# Minibinder design against a GRF-type domain-containing protein from Brachypodium distachyon

Target sequence: MDRSSGSSIRWYGASRGSSSGSSSSFPLLSSPIPYREKPMEYLPAVLCDCGMKSPRWISWNLKNPRMRYHTCPLRRVSGGCSFFLWLDSAAPSFLRDLIGDLRDCRVKWKKEKEMLKSELEDVEM

Starting binder: GPTREQLERALEEAQDILEEFERGEFQPDPEEEDTPEAAREMKADAKFLAEFIVALEEALEALQ

All structures and binding effects described here were predicted by computation, and none was measured in a laboratory.

## Candidate 1

With p.Ile17Pro + p.Ala44Thr, predicted binding was greatly reduced relative to the parent, the best design so far, which here was the starting binder. Ile17, in the binder's first helix, had packed against target Trp60 and Arg66, while Ala44, in the second helix, had rested on target Arg106. The candidate could not be placed reliably on the target. Proline lacks the backbone hydrogen that a helix needs, making it the likelier cause, although threonine is also a poor helix former.

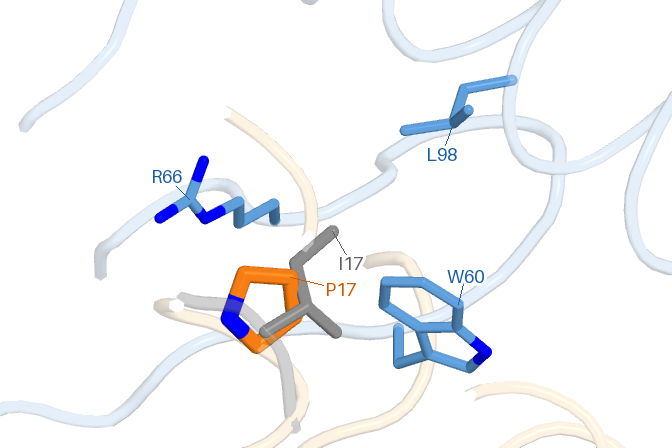
The p.Ile17Pro variant is laid onto the parent's pose near target Trp60, Arg66 and Leu98, with the old side chain gray, the new one orange and target residues blue. Only one of the repeated predictions is pictured each time, with dashes for its possible hydrogen bonds; the description keeps to bonds found in a majority of the models.

## Candidate 2

The pair p.Glu32Leu + p.Phe52Leu was predicted to bind more weakly. In the loop between the binder's helices, Leu32 could not keep glutamate's salt bridge to target Lys63. In the second helix, Phe52 had covered target Leu98, Asp101, Leu102 and Cys105, whereas Leu52 only grazed Leu102, and the binder shifted. Leucine is hydrophobic too, but may have been too small to span this stretch of target helix.

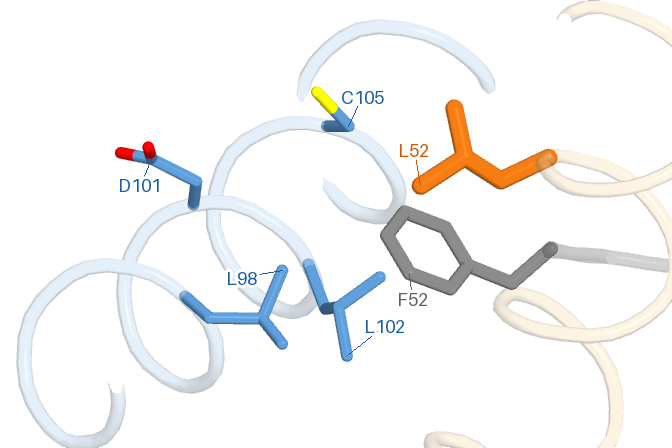
The p.Phe52Leu change is shown with target Leu98, Asp101, Leu102 and Cys105.

## Candidate 3

Predicted binding was essentially unchanged by p.Glu31Trp + p.Phe48Trp, so the parent stayed. In the binder's loop, Trp31 gave up a hydrogen bond to target Trp86 but packed on both Trp86 and Phe84. In the second helix, Trp48 kept phenylalanine's contacts with target Cys105, Arg106 and Trp109 and also reached Leu102. The binder moved, gaining loop hydrogen bonds but losing helix packing elsewhere, which may have offset the benefit of larger rings.

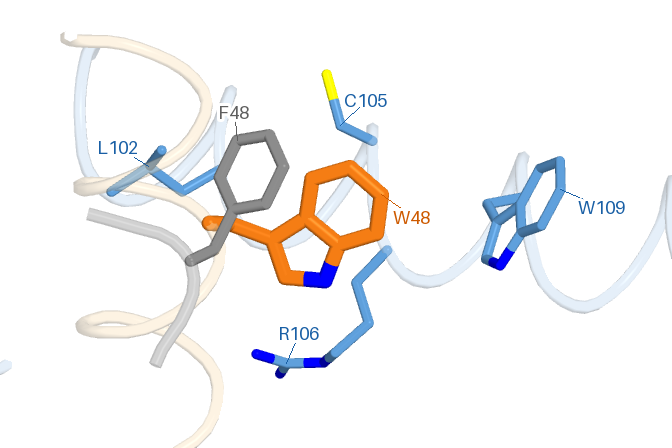
The p.Phe48Trp change is shown beside target Leu102, Cys105, Arg106 and Trp109, with the old binder laid onto the new pose.

## Candidate 4

A variant carrying p.Phe21Ile + p.Ala44Tyr came out far behind in the prediction. No dependable pose emerged. Phe21, in the binder's first helix, had packed on target Trp60, and branched isoleucine may have been a poor substitute for its flat ring. Tyrosine could also have crowded target Arg106, where alanine had fitted.

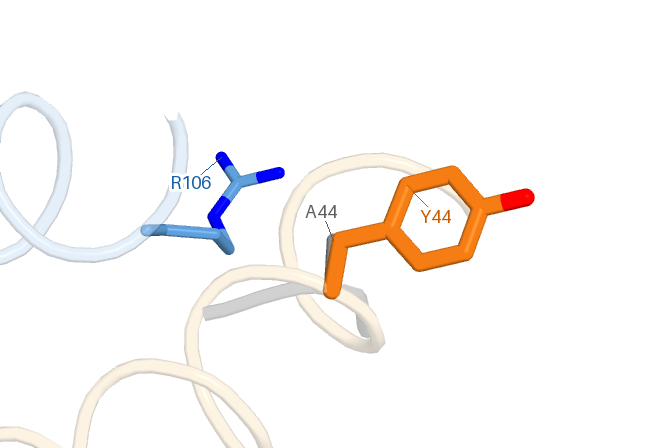
The p.Ala44Tyr variant is laid onto the parent's pose beside target Arg106.

## Candidate 5

After p.Met42Thr + p.Asp45Val, predicted affinity decreased sharply. Both positions, in the binder's second helix, had touched target Trp60. Asp45 had also hydrogen-bonded to that tryptophan, packed on target Leu102 and formed salt bridges with target Arg103 and Arg106. Valine can make none of those polar bonds, and threonine lacks methionine's reach. Either loss could explain why the model found no convincing complex.

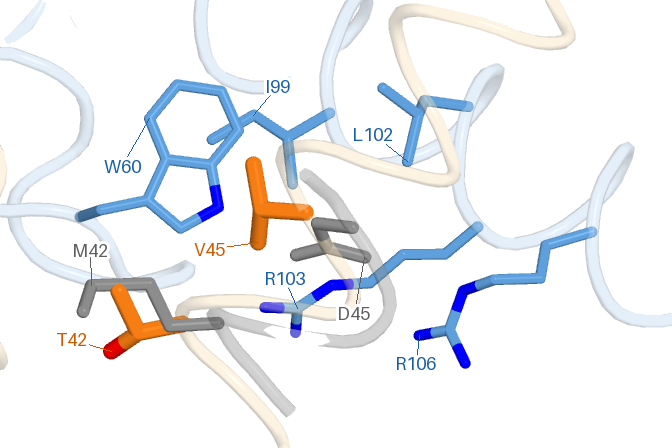
The p.Met42Thr + p.Asp45Val variant is laid onto the parent's pose near target Trp60, Ile99, Leu102, Arg103 and Arg106.

## Candidate 6

The combination p.Glu32Asp + p.Phe48Tyr ranked about level with the parent and was not kept. The shorter Asp32 lost the salt bridge to target Lys63, while Tyr48 preserved the packing on target Cys105, Arg106 and Trp109. The pose shifted, and binder Glu41 let go of target Arg103. The Lys63 bridge thus looked dispensable, pointing toward Phe52 as the costlier loss in candidate 2.

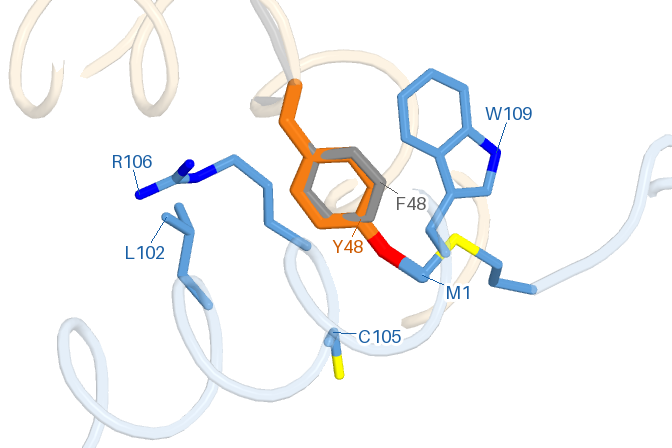
The p.Phe48Tyr change is shown with target Leu102, Cys105, Arg106, Trp109 and Met1, with the old binder laid onto the new pose.

## Candidate 7

For p.Glu19Thr + p.Phe26Leu, predicted affinity stayed about the same, and the parent remained. Glu19, in the binder's first helix, had only brushed target Arg36, so threonine had little to lose. In the loop, Leu26 kept target Ile58 and Trp60 but no longer reached Ser59 or Arg66, and the pose adjusted. Hydrophobic contact with the first pair appeared sufficient.

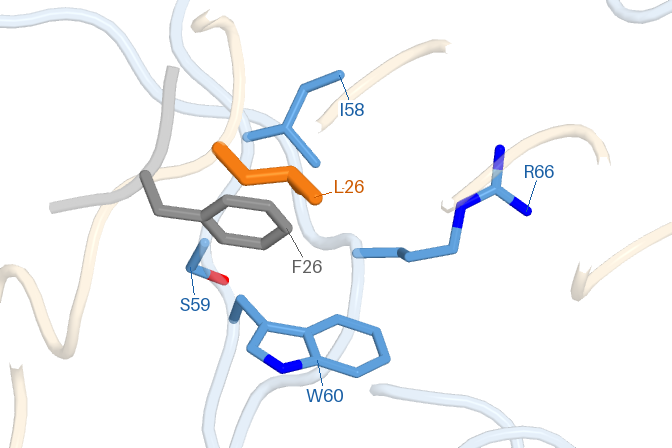
The p.Phe26Leu change is shown with target Ile58, Ser59, Trp60 and Arg66.

## Candidate 8

With p.Ala44Ser + p.Phe52Leu, the binder came out behind in the prediction. Ser44 still rested on target Arg106, but Leu52 made no lasting target contact. The binder shifted, and its Asp45 lost packing on target Trp60. Leu52 had now accompanied a predicted decline with different partner changes, strengthening the inference that the phenylalanine ring mattered.

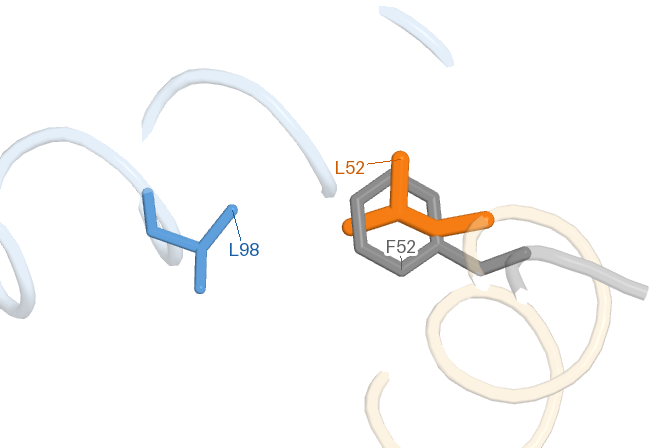
The p.Phe52Leu change is shown near target Leu98, with the old binder laid onto the new pose.

## Candidate 9

The changes p.Arg9Glu + p.Asp45Glu gave a binder predicted to bind much more weakly. Its position on the target was uncertain. Arg9, early in the binder's first helix, had lain against target Phe94, and glutamate both shortened it and reversed its charge. Glu45 kept aspartate's charge, but its extra carbon may have misaligned the carboxylate among target Trp60, Arg103 and Arg106. The two effects could not be separated.

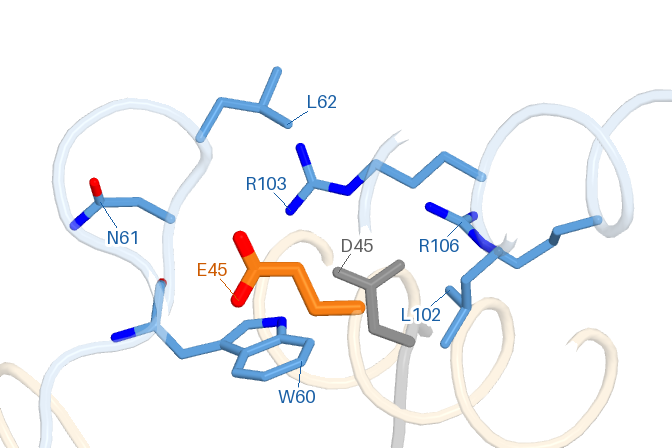
The p.Asp45Glu variant is laid onto the parent's pose near target Trp60, Asn61, Leu62, Leu102, Arg103 and Arg106.

## Candidate 10

Predicted binding was greatly reduced with p.Phe21Ile + p.Arg23Gln. Again there was no reliable pose to inspect. Arg23, in the binder's first helix, had packed against target Arg36 despite their like charges, so neutral glutamine should have eased some repulsion. Suspicion fell more on Ile21, shared with candidate 4, and the missing ring against target Trp60.

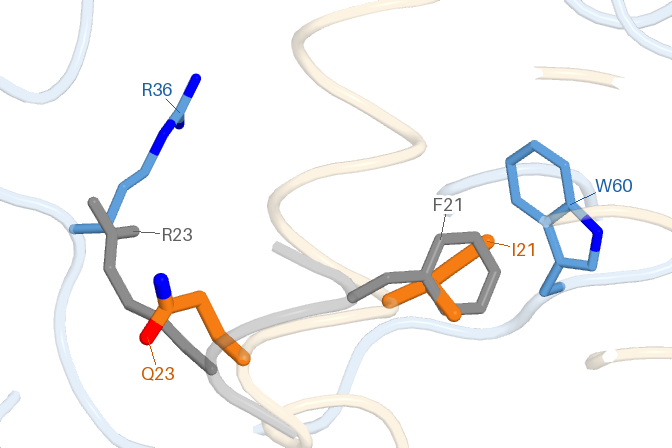
The p.Phe21Ile + p.Arg23Gln variant is laid onto the parent's pose beside target Arg36 and Trp60.

## Candidate 11

Introducing p.Phe26Tyr + p.Glu32Asp left predicted binding about where it was, and neither change was adopted. Tyr26 retained the packing on target Ile58, Ser59, Trp60 and Arg66 and added a hydrogen bond to Arg66. Asp32 made only glancing contact with target Lys63. Exposed polar bonds compete with water, which may explain why this exchange mattered so little.

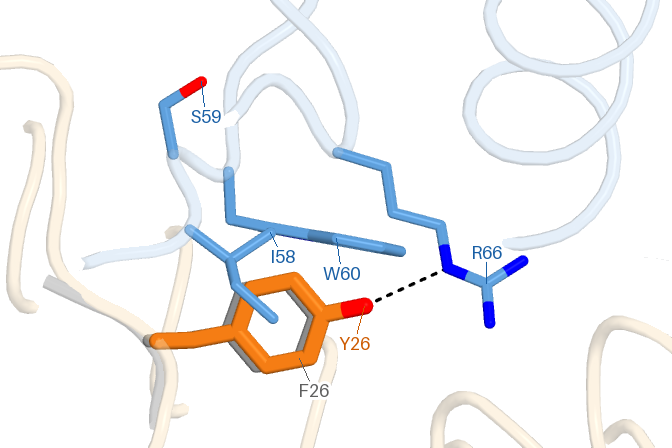
The p.Phe26Tyr change is shown with target Ile58, Ser59, Trp60 and Arg66.

## Candidate 12

With p.Glu25Leu + p.Ala44Glu, predicted affinity increased, and this candidate became the parent. In the binder's loop, Leu25 preserved the packing and backbone hydrogen bond with target Ile58 and added packing on target Arg36, Glu37, Lys38 and Pro39. Even charged residues offer hydrocarbon stems for a leucine to lean on. Glu44 packed on target Arg106 with a complementary charge, though no salt bridge appeared. The broader packing of Leu25 was the more visible gain, but either change could have contributed.

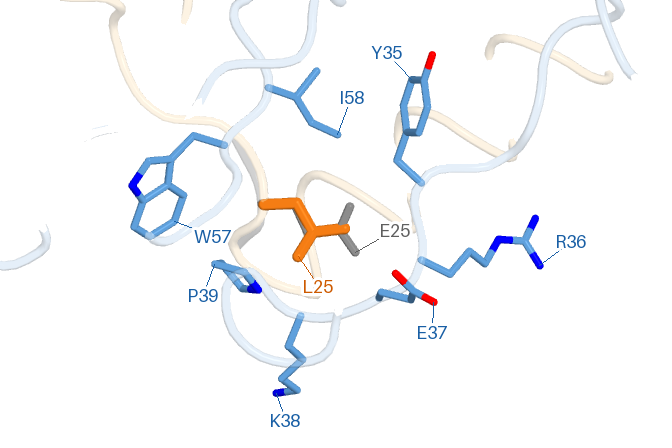
The p.Glu25Leu change is shown with target Tyr35, Arg36, Glu37, Lys38, Pro39, Trp57 and Ile58.

## Candidate 13

Adding p.Glu13Phe + p.Phe21Leu put the design far behind its new parent in the prediction. In the binder's first helix, Phe13 packed on target Phe94 and Leu95 but lost glutamate's salt bridge to Arg66. Leu21 still touched target Trp60. However, the binder moved, and its Leu25 lost target Pro39 and Ile58, including the backbone hydrogen bond. Extra bulk at position 13 or the loss of the ring at position 21 may have disturbed the fit.

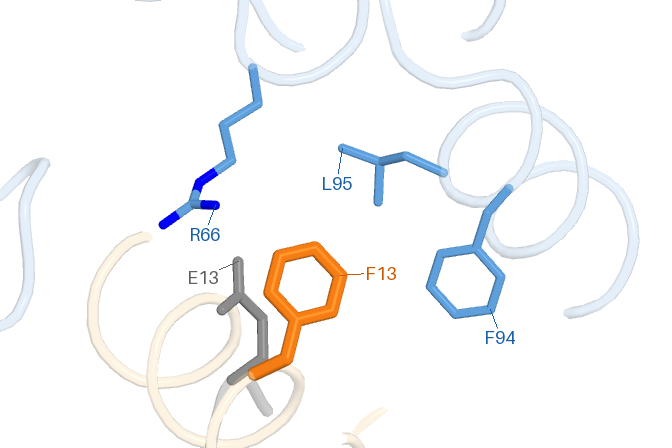
The p.Glu13Phe change is shown near target Arg66, Phe94 and Leu95, with the old binder laid onto the new pose.

## Candidate 14

The variant p.Glu13Ala + p.Ala46Ser was predicted to bind more tightly and became the next parent. Ala13 kept the contact with target Phe94 without the Arg66 salt bridge, suggesting that losing this bridge had not been candidate 13's main problem. Position 46, in the binder's second helix, had no persistent target contact before or after. Binder Phe48 gained packing on target Leu102. Small, helix-favoring alanine may have eased the fit, but the contacts did not clearly explain the gain.

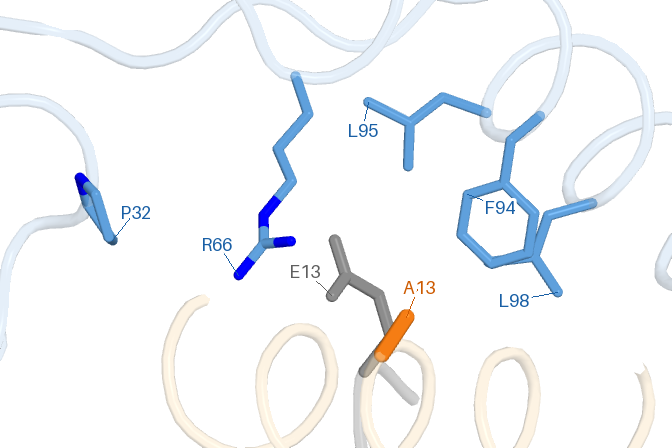
The p.Glu13Ala change is shown with target Pro32, Arg66, Phe94, Leu95 and Leu98.

## Candidate 15

Predicted affinity decreased with p.Arg9Leu + p.Met42Leu. Leu9 left target Phe94 and instead touched the target's Phe26, while Leu42 stayed on target Trp60. Binder Leu25 also traded target Arg36 for Tyr35. Arginine's long side chain may have suited the face of Phe94 better, though a subtler cost at position 42 remained possible.

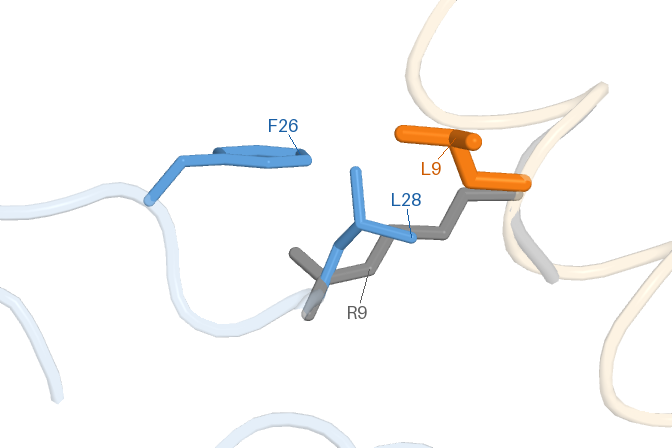
The p.Arg9Leu change is shown near target Phe26 and Leu28, with the old binder laid onto the new pose.

## Candidate 16

Together, p.Glu31Asp + p.Glu51Lys left predicted binding roughly unchanged, so the parent was retained. Asp31 packed on target Phe84, as Glu31 did in this parent. In the binder's second helix, Lys51 lay against target Trp109, which glutamate had only skimmed, while binder Asp29 lost packing on target Ser59. Both changed positions seemed tolerant.

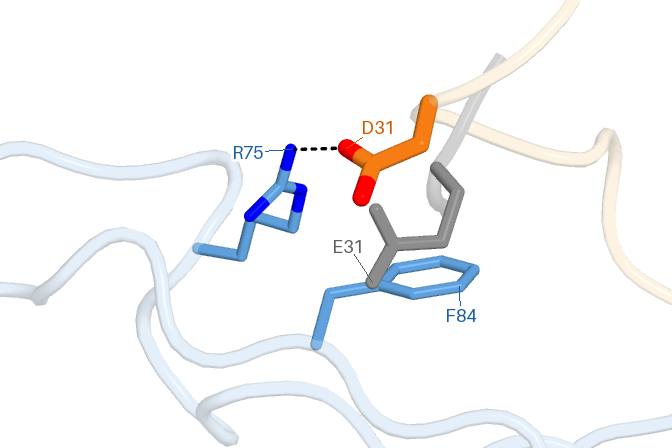
The p.Glu31Asp change is shown with target Arg75 and Phe84.

## Candidate 17

With p.Glu19Asp + p.Asp45Arg, predicted binding fell steeply, and no trustworthy pose was found. Glu19 had packed on target Arg36 in this parent, and aspartate kept its charge. Arg45 was the more drastic change, placing a long, positive side chain where aspartate had paired with target Arg103 and Arg106 and hydrogen-bonded to Trp60. Repulsion and crowding were plausible causes.

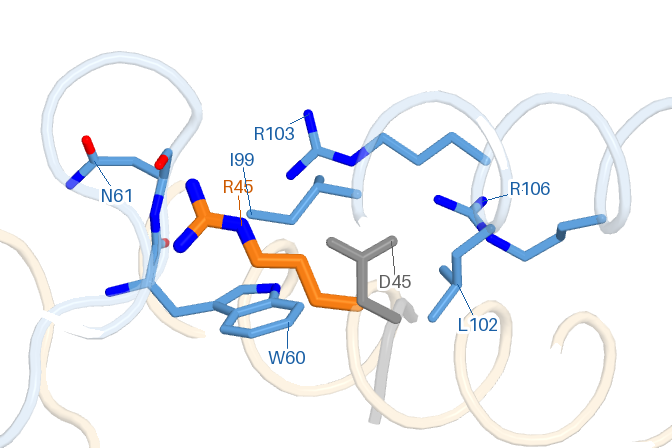
The p.Asp45Arg variant is laid onto the parent's pose near target Trp60, Asn61, Ile99, Leu102, Arg103 and Arg106.

## What the target wants from a binder

The best design overall was candidate 14, carrying p.Glu13Ala + p.Glu25Leu + p.Ala44Glu + p.Ala46Ser. It ranked far higher than the starting binder in the prediction, and its interface was modelled with confidence.

Final binder: GPTREQLERALEAAQDILEEFERGLFQPDPEEEDTPEAAREMKEDSKFLAEFIVALEEALEALQ

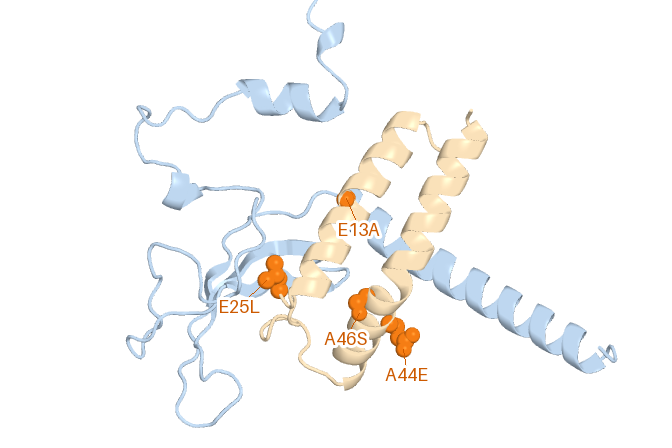
The whole final complex is shown with the target pale blue, the binder pale orange and the side chains that differ from the start as orange spheres.

The predictions favored a binder that enclosed target Trp60 with Ile17, Phe21, Phe26 and Met42, and tied it to target Arg103 and Arg106 through the short, acidic Asp45. Every candidate that replaced Phe21 or Asp45 ranked far lower, although each also carried another change. Along the target helix from Leu98 to Trp109, the predictions favored aromatic rings: phenylalanine at binder position 52, and phenylalanine, tyrosine or tryptophan at 48.

In the binder's loop, the favored arrangement had backbone hydrogen bonds from positions 25 and 27 to target Ile58, with Leu25 against the target's Arg36 to Pro39 segment. Position 26 accepted leucine or tyrosine, and positions 31, 32 and 51 appeared forgiving. The best design also had Arg9 and a small Ala13 against target Phe94, and an acidic Glu44 beside target Arg106.

The predictions argued against proline in the first helix, aliphatic replacements for Phe21 or Phe52, and any change to the length or charge of Asp45. They gave little reason to preserve the salt bridges of binder Glu13 and Glu32, and an added contact alone did not guarantee better predicted binding.